Interviewer: The target is a putative endonuclease from Pontibacter: MQPNQHANHFYVYILGDQSQPQLSIGISENLLQQMAGNGSQSGQFKLVYYEHYDLEEVARVREYRIKSAAPEDHFRLVESMNPNWLDLTDTLS

The starting binder is a nanobody, numbered sequentially along its chain: QLQLVESGGGLVQAGGSMRLSCAASRNILWYSMGWHRQAPGKQRELVAKIRITFTDYADSVKGRFTISRDNTKNTVYLQMNSLKVEDTAVYYCAARNFILDKTYWGQGTQVTVSS

In silico complex, binder last:
């Protein structure tokens, strides 16, 4: 059994902007590095939701479906896993 | 800045009903909305709160009060039934920002329940 020396992970995520009331949906291969590297002068981002996938094409289809949904459905999605709207950054490994 | 304006308070007989309204100046989708009350000489207490998919009530009002929201009107309601003299208080609308963990308050509306 060969160990995976470079595991590529595809995260579909939702961020909350702590400077203004908006949600941002995106994809990242290294969500931990992205959260550590937030350099925005407008405020601090809060990771409120994510899903992990092994395949980019699956993650991209999921991202599209989430982006296509109404804003109320984004809030429903977050609450389904993270009902208290906690910052999930510390849950990344 | 979010502004909240309560209405619907007044005088009501014990056993009666009353509906409070809270109009918000901005889209309430971003907020956990709620009602608090403060009786003379007491601390302000949570009465009810509503999130996107959940509601929560103080034990003293369960089965008598119902919180609801109309996102298209940016308005939250508190339907109060089977009112008791002990429900007499100033009722405050509250909005808690999901992201900033900050609470905005209305100026309150007086509810007086007479025996």
């Amino acid at each position: 059994m060969q160990p995976n020396q470079h595991a590529n992970h595809f995260y579909v995520y939702i961020l909350g902007d702590q400077s203004q009331p908006q949600l941002s949906i995106g994809i990242s291969e290294n969500l931990l590095q992205q959260m550590a590297g937030n350099g925005s002068q407008s405020g601090q981002f809060k990771l409120v939701y994510y899903e992990h996938y092994d395949l980019e094409e699956v993650a991209r289809v999921r991202e599209y479906r989430i982006k296509s949904a109404a804003p109320e459905d984004h809030f429903r999605l977050v609450e389904s896993m993270n009902p208290n709207w906690l910052d999930l950054t510390d849950t990344l490994s | 800045q979010l502004q909240l304006v309560e209405s619907g308070g007044g005088l009501v007989q014990a056993g009666g009903s009353m509906r409070l309204s809270c109009a918000a100046s901005r889209n309430i989708l971003w907020y956990s909305m709620g009602w608090h009350r403060q009786a003379p000489g007491k601390q302000r207490e949570l009465v009810a709160k509503i999130r996107i998919t959940f509601t929560d009530y103080a034990d003293s009002v369960k089965g008598r009060f119902t919180i609801s929201r109309d996102n298209t009107k940016n308005t939250v309601y508190l339907q109060m039934n089977s009112l008791k003299v002990e429900d007499t208080a100033v009722y405050y609308c509250a909005a808690r920002n999901f992201i900033l963990d900050k609470t905005y308050w209305g100026q309150g509306t007086q509810v007086t329940v007479s025996s």

What does the site look like?

Designer: The target presents Glu72, Phe75, Arg76 and Glu79 on helices, and Gly16, Asp17, Gln22, Leu23, Lys46 and Val48 on strands. Its loops add Gln18, Pro21, Pro83, Asn84 and Trp85. Every structure and outcome here is a computer prediction, with nothing measured in a lab. Each trial edits the best design so far, the incumbent, and is compared with it.

Interviewer: R51K is in CDR2. The start has no reliable pose, so Arg51's contacts are unknown. Does the edit improve complementarity with the target?

Designer: Yes, predicted binding improves greatly, and this becomes the incumbent. Lys51 rests against the target's Glu79 and hydrogen-bonds to Asn84 and the Pro83 backbone. Its compact charged tip may fit that loop more easily in this design.

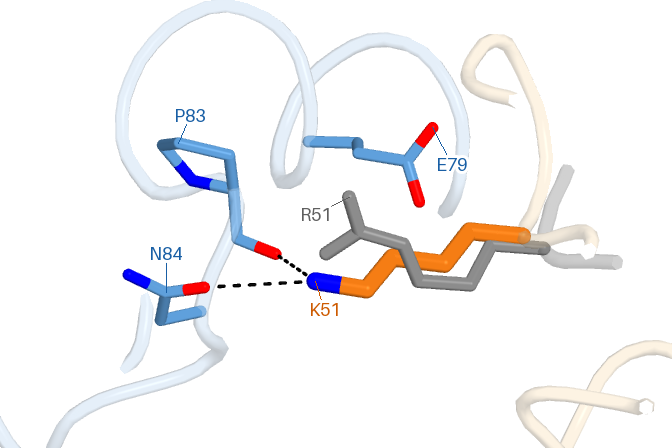
R51K beside target Glu79, Pro83 and Asn84, with the old side chain gray, the new one orange and target residues blue. Each close-up shows one of several predicted models, with close polar atoms joined by dashes; the text counts only contacts that most of the models share.

Interviewer: In CDR1, Trp30 touches the target's Pro21, Gln22, Leu23 and Phe75. Does W30F favour or disfavour binding?

Designer: It strongly disfavours predicted binding. Phe30 keeps Pro21 and Phe75 but loses Gln22 and Leu23, suggesting the smaller ring cannot span the patch. The binder's Lys51 also loses target Asn84, and its Phe54 loses target Pro83.

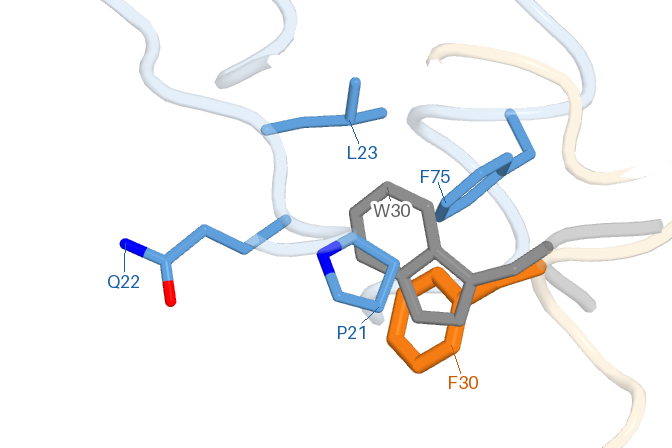
W30F with target Pro21, Gln22, Leu23 and Phe75.

Interviewer: K51E reverses the charge beside the target's Glu79, Pro83 and Asn84. Does it outperform the incumbent?

Designer: No, it is predicted to underperform badly, with no dependable pose. Glutamate probably repels Glu79, and it cannot donate the hydrogen bonds that lysine does.

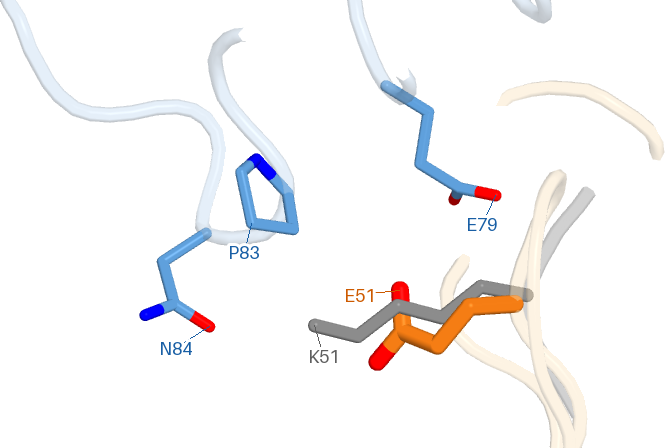
K51E laid onto the earlier design's pose, with target Glu79, Pro83 and Asn84.

Interviewer: Ile99, in CDR3, sits against the target's Gly16, Gln18, Lys46 and Trp85. Is I99L a good or bad idea?

Designer: Neither, really. Predicted binding holds about steady, and Ile99 stays. Leu99 retains Gly16 and Trp85, and its backbone hydrogen-bonds to Lys46 while the binder's Phe98 loses that bond. A similarly sized hydrophobic residue seems to do much the same job.

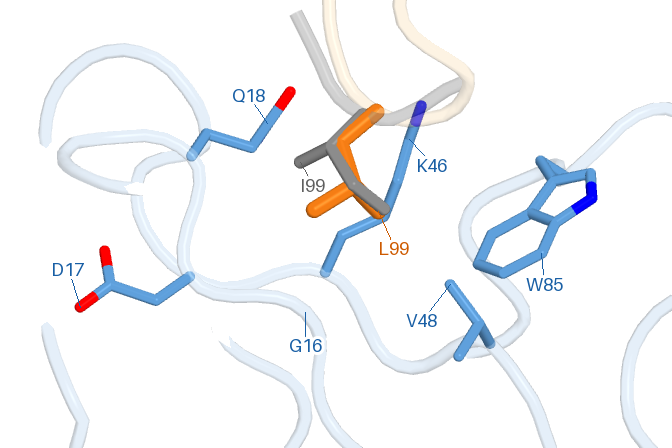
I99L with target Gly16, Gln18, Lys46, Trp85 and their neighbours.

Interviewer: Ile52, in CDR2, contacts the target's Phe75, Arg76 and Glu79, with a backbone hydrogen bond to Glu79. How does I52L affect the favourability of binding?

Designer: It drops sharply in the prediction, and no trustworthy pose remains. Leucine is the same size but branches farther from the backbone, so this helical surface may need isoleucine's particular shape.

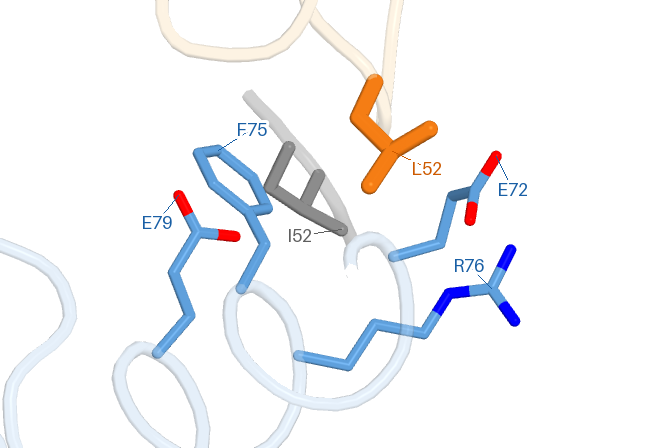
I52L with target Glu72, Phe75, Arg76 and Glu79.

Interviewer: Also in CDR2, Phe54 lies against the target's Glu79 and Pro83. Does binding survive F54L intact?

Designer: Yes, and it is predicted to improve, so Leu54 joins the incumbent. It touches Glu79 and gives up Pro83. The contacts alone don't explain the gain.

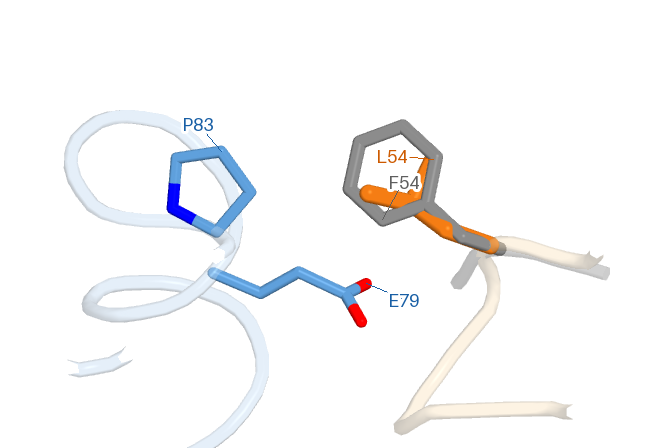
F54L with target Glu79 and Pro83.

Interviewer: Ile99 now touches the target's Gly16, Gln18 and Trp85, and its backbone bonds to Lys46. Does I99N improve complementarity?

Designer: No, modelled binding worsens greatly, and the binder cannot be placed with confidence. Asparagine is of similar size, so the likely cost is burying a polar amide where a hydrocarbon fits.

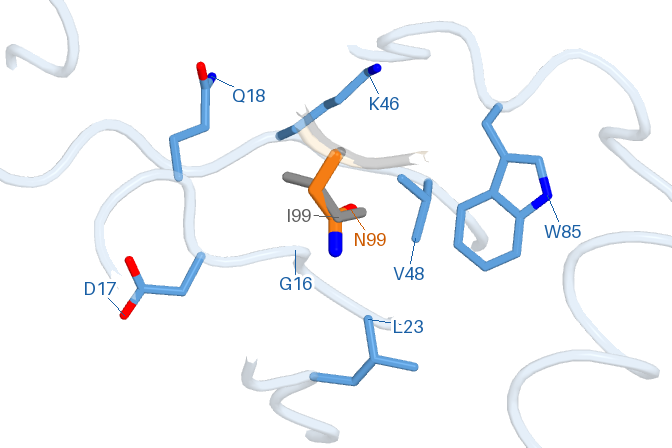
I99N laid onto the earlier design's pose, with target residues including Gly16, Gln18, Lys46 and Trp85.

Interviewer: L54A shortens the side chain that meets the target's Glu79. Does that favour or disfavour binding?

Designer: It heavily disfavours computed binding. Ala54 makes a backbone hydrogen bond to Glu79 but loses the packing, and the binder's Phe98 loses its bond to target Lys46. With leucine ahead of both phenylalanine and alanine, an intermediate size seems to suit this position.

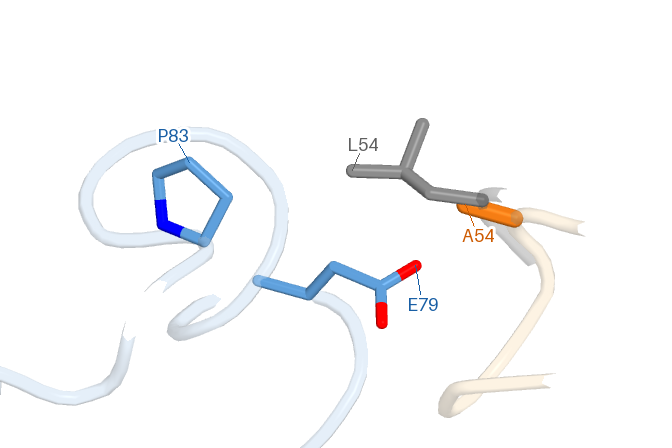
L54A with target Glu79 and Pro83.

Interviewer: Leu100, in CDR3, leans on the target's Gln18. Does L100T outperform the incumbent?

Designer: Yes, it is predicted to bind better and is carried forward. Thr100 still touches Gln18, and the neighbouring binder residue Asp101 gains a salt bridge with target Lys46. The smaller, branched side chain may let the loop settle where those charges can pair.

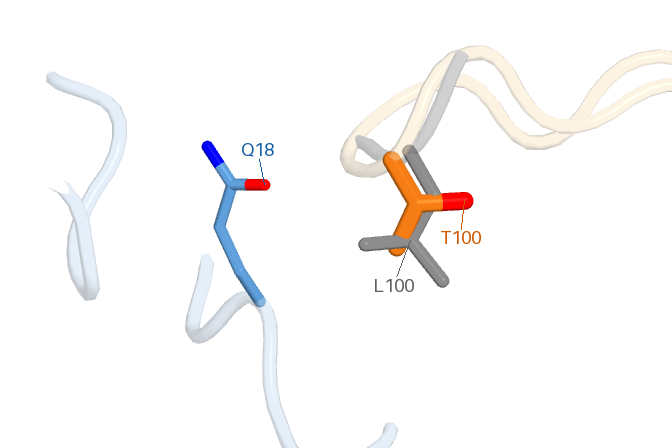
L100T with target Gln18.

Interviewer: T100Q changes that same contact with the target's Gln18. Good idea or bad?

Designer: Bad idea, as predicted binding drops. Gln100 keeps the contact and adds a hydrogen bond to the Gln18 backbone, but the salt bridge from binder Asp101 to target Lys46 disappears. The new bond apparently doesn't make up for it.

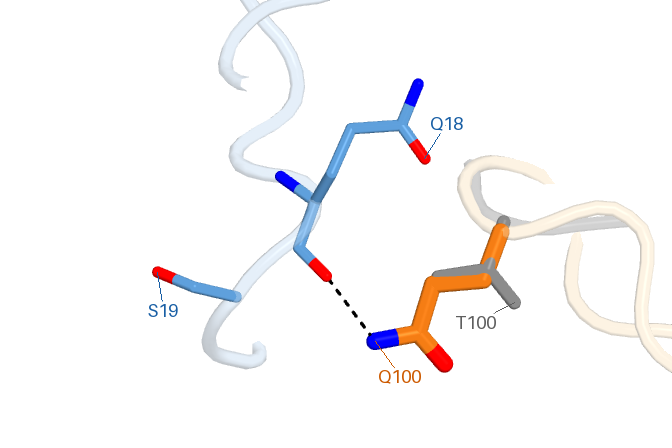
T100Q with target Gln18 and Ser19.

Interviewer: In this incumbent, Ile99 meets the target's Gly16, Gln18, Lys46 and Trp85, with its backbone bonded to Lys46. What does I99Y do to the favourability of binding?

Designer: The computed favourability falls steeply. Tyr99 keeps those neighbours, adds target Asp17 and hydrogen-bonds to the backbones of target Gln20 and Gln22. The binder's Leu29 and Phe98 also gain target Pro71 and Phe75, respectively. But the backbone bonds from binder positions 98 and 99 to Lys46 go, while Trp30 loses target Leu23 and Thr53 loses target Arg76. The bulky ring probably wins its contacts by disturbing the wider interface.

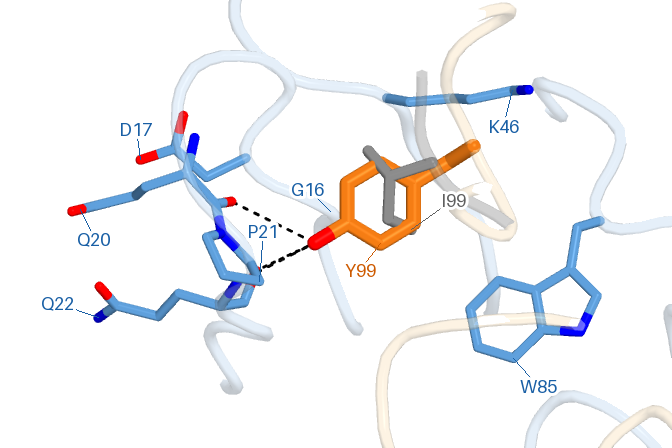
I99Y with target Gly16, Asp17, Gln20, Pro21, Gln22, Lys46 and Trp85.

Interviewer: I99D puts a negative charge in that same place, by the target's Lys46 and Trp85. Does binding survive intact?

Designer: No, it is predicted to weaken greatly. Asp99 forms a salt bridge with Lys46, but its packing is lost and the pose shifts. In CDR1, Asn27 and Leu29 move onto target Pro21, Leu29 leaves target Glu72, and Trp30 trades target Pro21 and Gln22 for Gly16. A charge pair seems a poor substitute for hydrophobic fit here.

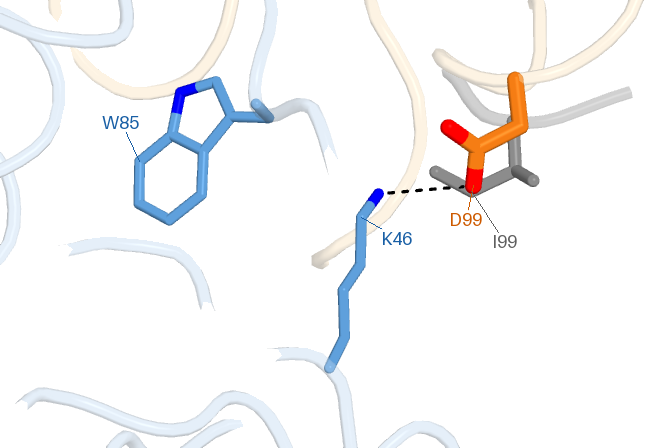
I99D with target Lys46 and Trp85, the old binder laid onto the new pose.

Interviewer: I99H places an imidazole ring where isoleucine touches the target's Gly16, Gln18, Lys46 and Trp85. Does complementarity improve?

Designer: No, expected binding is far worse, and no reliable pose emerges. Histidine is flat and polar, so this fits the inference that the position prefers a branched aliphatic side chain.

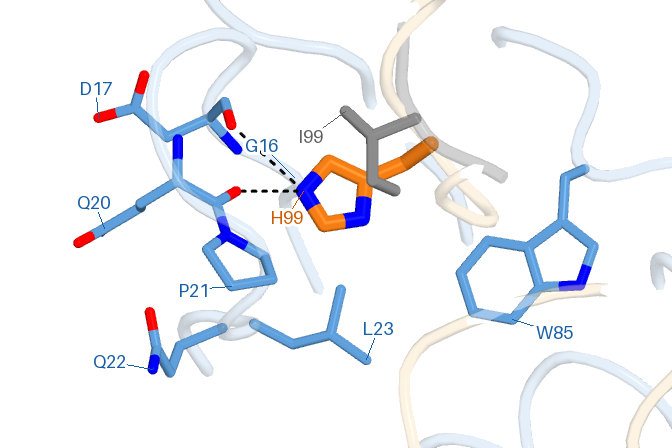
I99H with target residues including Gly16, Asp17, Gln22, Leu23 and Trp85.

Interviewer: Phe98, in CDR3, rests on the target's Trp85 and bonds through its backbone to Lys46. Does F98W favour or disfavour binding?

Designer: It does neither appreciably in the prediction, so Phe98 stays. Trp98 makes the same contacts, suggesting that either aromatic residue serves.

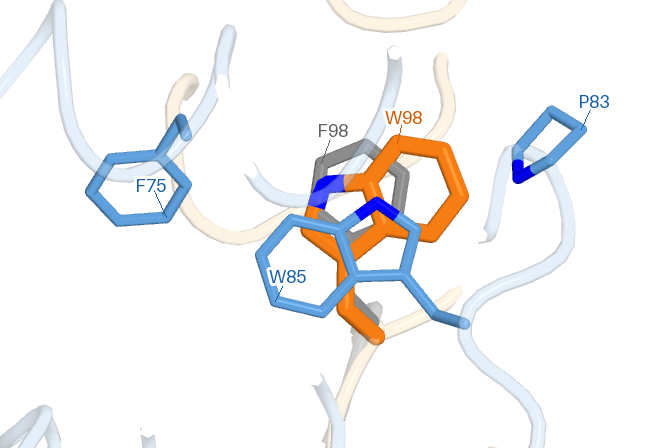
F98W with target Phe75, Pro83 and Trp85.

Interviewer: W30L replaces the ring that spans the target's Pro21, Gln22, Leu23 and Phe75. Does it outperform the incumbent?

Designer: No, it underperforms in modelled binding. Leu30 reaches only Pro21 and Phe75, and the binder's Ile99 loses its backbone bond to target Lys46. As with phenylalanine, the likely shortfall is reach.

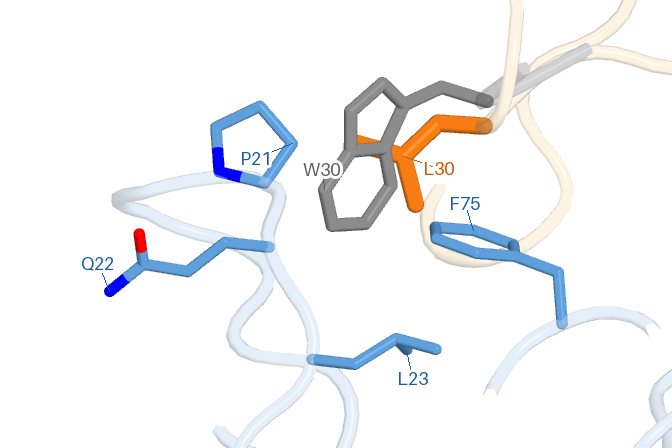
W30L with target Pro21, Gln22, Leu23 and Phe75.

Interviewer: Lys51 now hydrogen-bonds to the target's Asn84 and Pro83 backbone. Is K51R, restoring the starting residue, a good or bad idea?

Designer: Neither. Predicted binding is about the same, and Lys51 stays. Arg51 keeps those bonds and also nestles against Pro83. Lysine's large earlier advantage therefore seems to depend on the rest of the binder, which now carries F54L/L100T. The contacts don't show why.

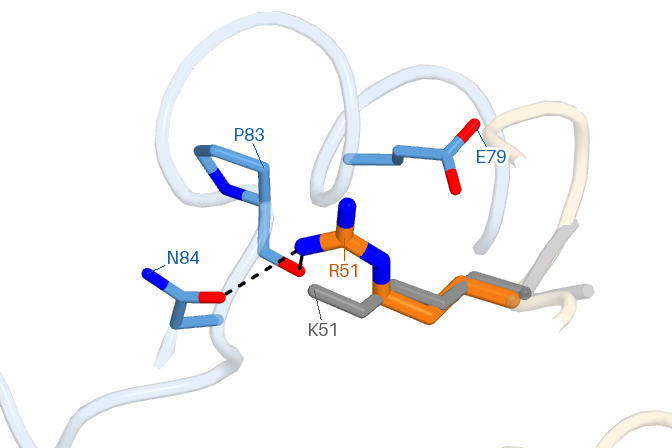
K51R with target Glu79, Pro83 and Asn84.

Interviewer: Leu29, in CDR1, contacts the target's Glu72 and Phe75. How does L29Y affect the favourability of binding?

Designer: It is predicted to go down a long way. Tyr29 keeps only Phe75, the binder's Thr53 leaves target Arg76, and framework Asn71 loses its hydrogen bond to target Glu72. The ring may push the binder off its seat on the helix.

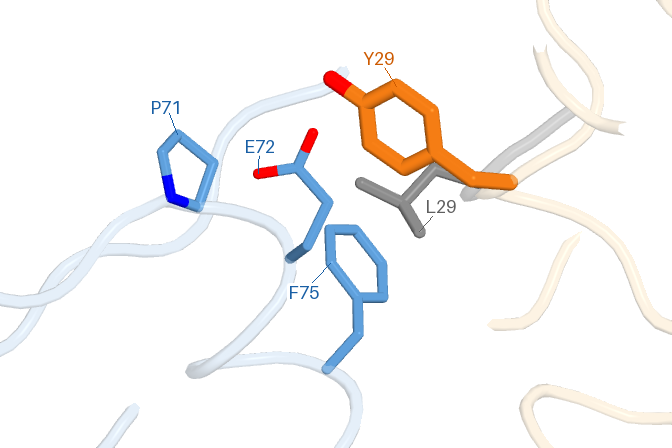
L29Y with target Pro71, Glu72 and Phe75.

Interviewer: L29H puts a smaller ring where leucine meets the target's Glu72 and Phe75. Does binding survive intact?

Designer: No, computed binding weakens greatly. His29 also keeps only Phe75, and binder Asn71 again loses its bond to Glu72. Neither polar ring seems to reproduce leucine's fit.

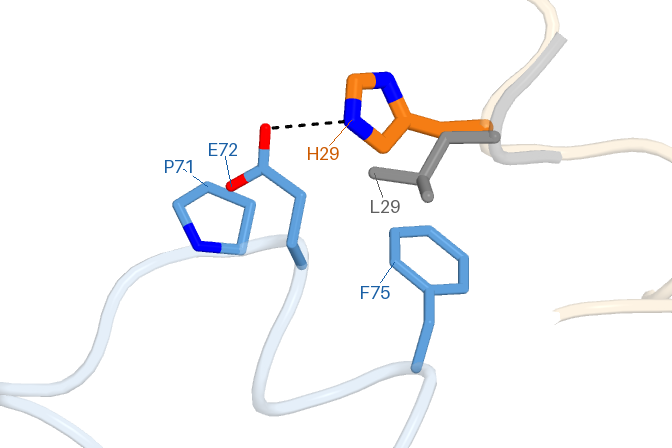
L29H with target Pro71, Glu72 and Phe75.

Interviewer: Which design ranks best overall?

Designer: The R51K/F54L/L100T variant, which has a confidently modelled interface and is predicted to bind far better than the start: QLQLVESGGGLVQAGGSMRLSCAASRNILWYSMGWHRQAPGKQRELVAKIKITLTDYADSVKGRFTISRDNTKNTVYLQMNSLKVEDTAVYYCAARNFITDKTYWGQGTQVTVSS

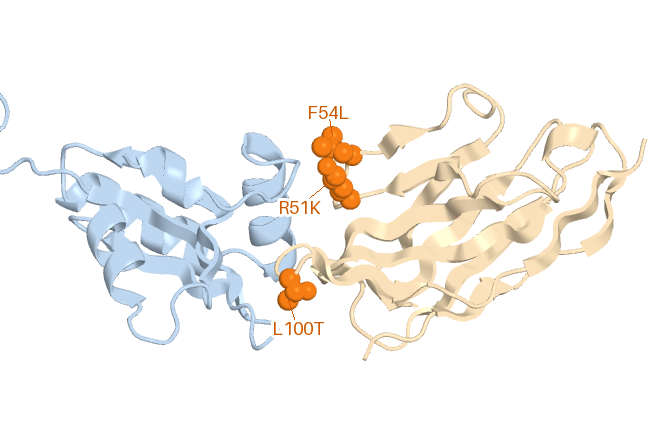
The whole final complex, with the target pale blue, the binder pale orange and the R51K/F54L/L100T side chains as orange spheres.

Interviewer: So what does this target want from a binder?

Designer: In CDR1, the predictions favour Leu29 against the target's Glu72 and Phe75, and the broad ring of Trp30 reaching from target Phe75 to Pro21, Gln22 and Leu23. Framework Asn71 adds a hydrogen bond to target Glu72.

In CDR2, they favour a positive hydrogen-bond donor at 51, facing the target's Pro83 and Asn84. The binder's Ile52, Thr53 and medium-sized Leu54 gather around target Glu79, combining close packing with hydrogen bonds from Ile52 and Thr53.

In CDR3, they favour an aromatic residue at 98 and isoleucine or leucine at 99, against the target's Trp85. Threonine suits 100, where it accompanies the salt bridge from Asp101 to target Lys46.

They disfavour polar rings at 29, smaller residues at 30, a negative charge at 51, leucine at 52, alanine at 54, glutamine at 100, and polar, charged or bulky residues at 99. In these models, a new hydrogen bond or salt bridge seldom pays when it costs the surrounding fit.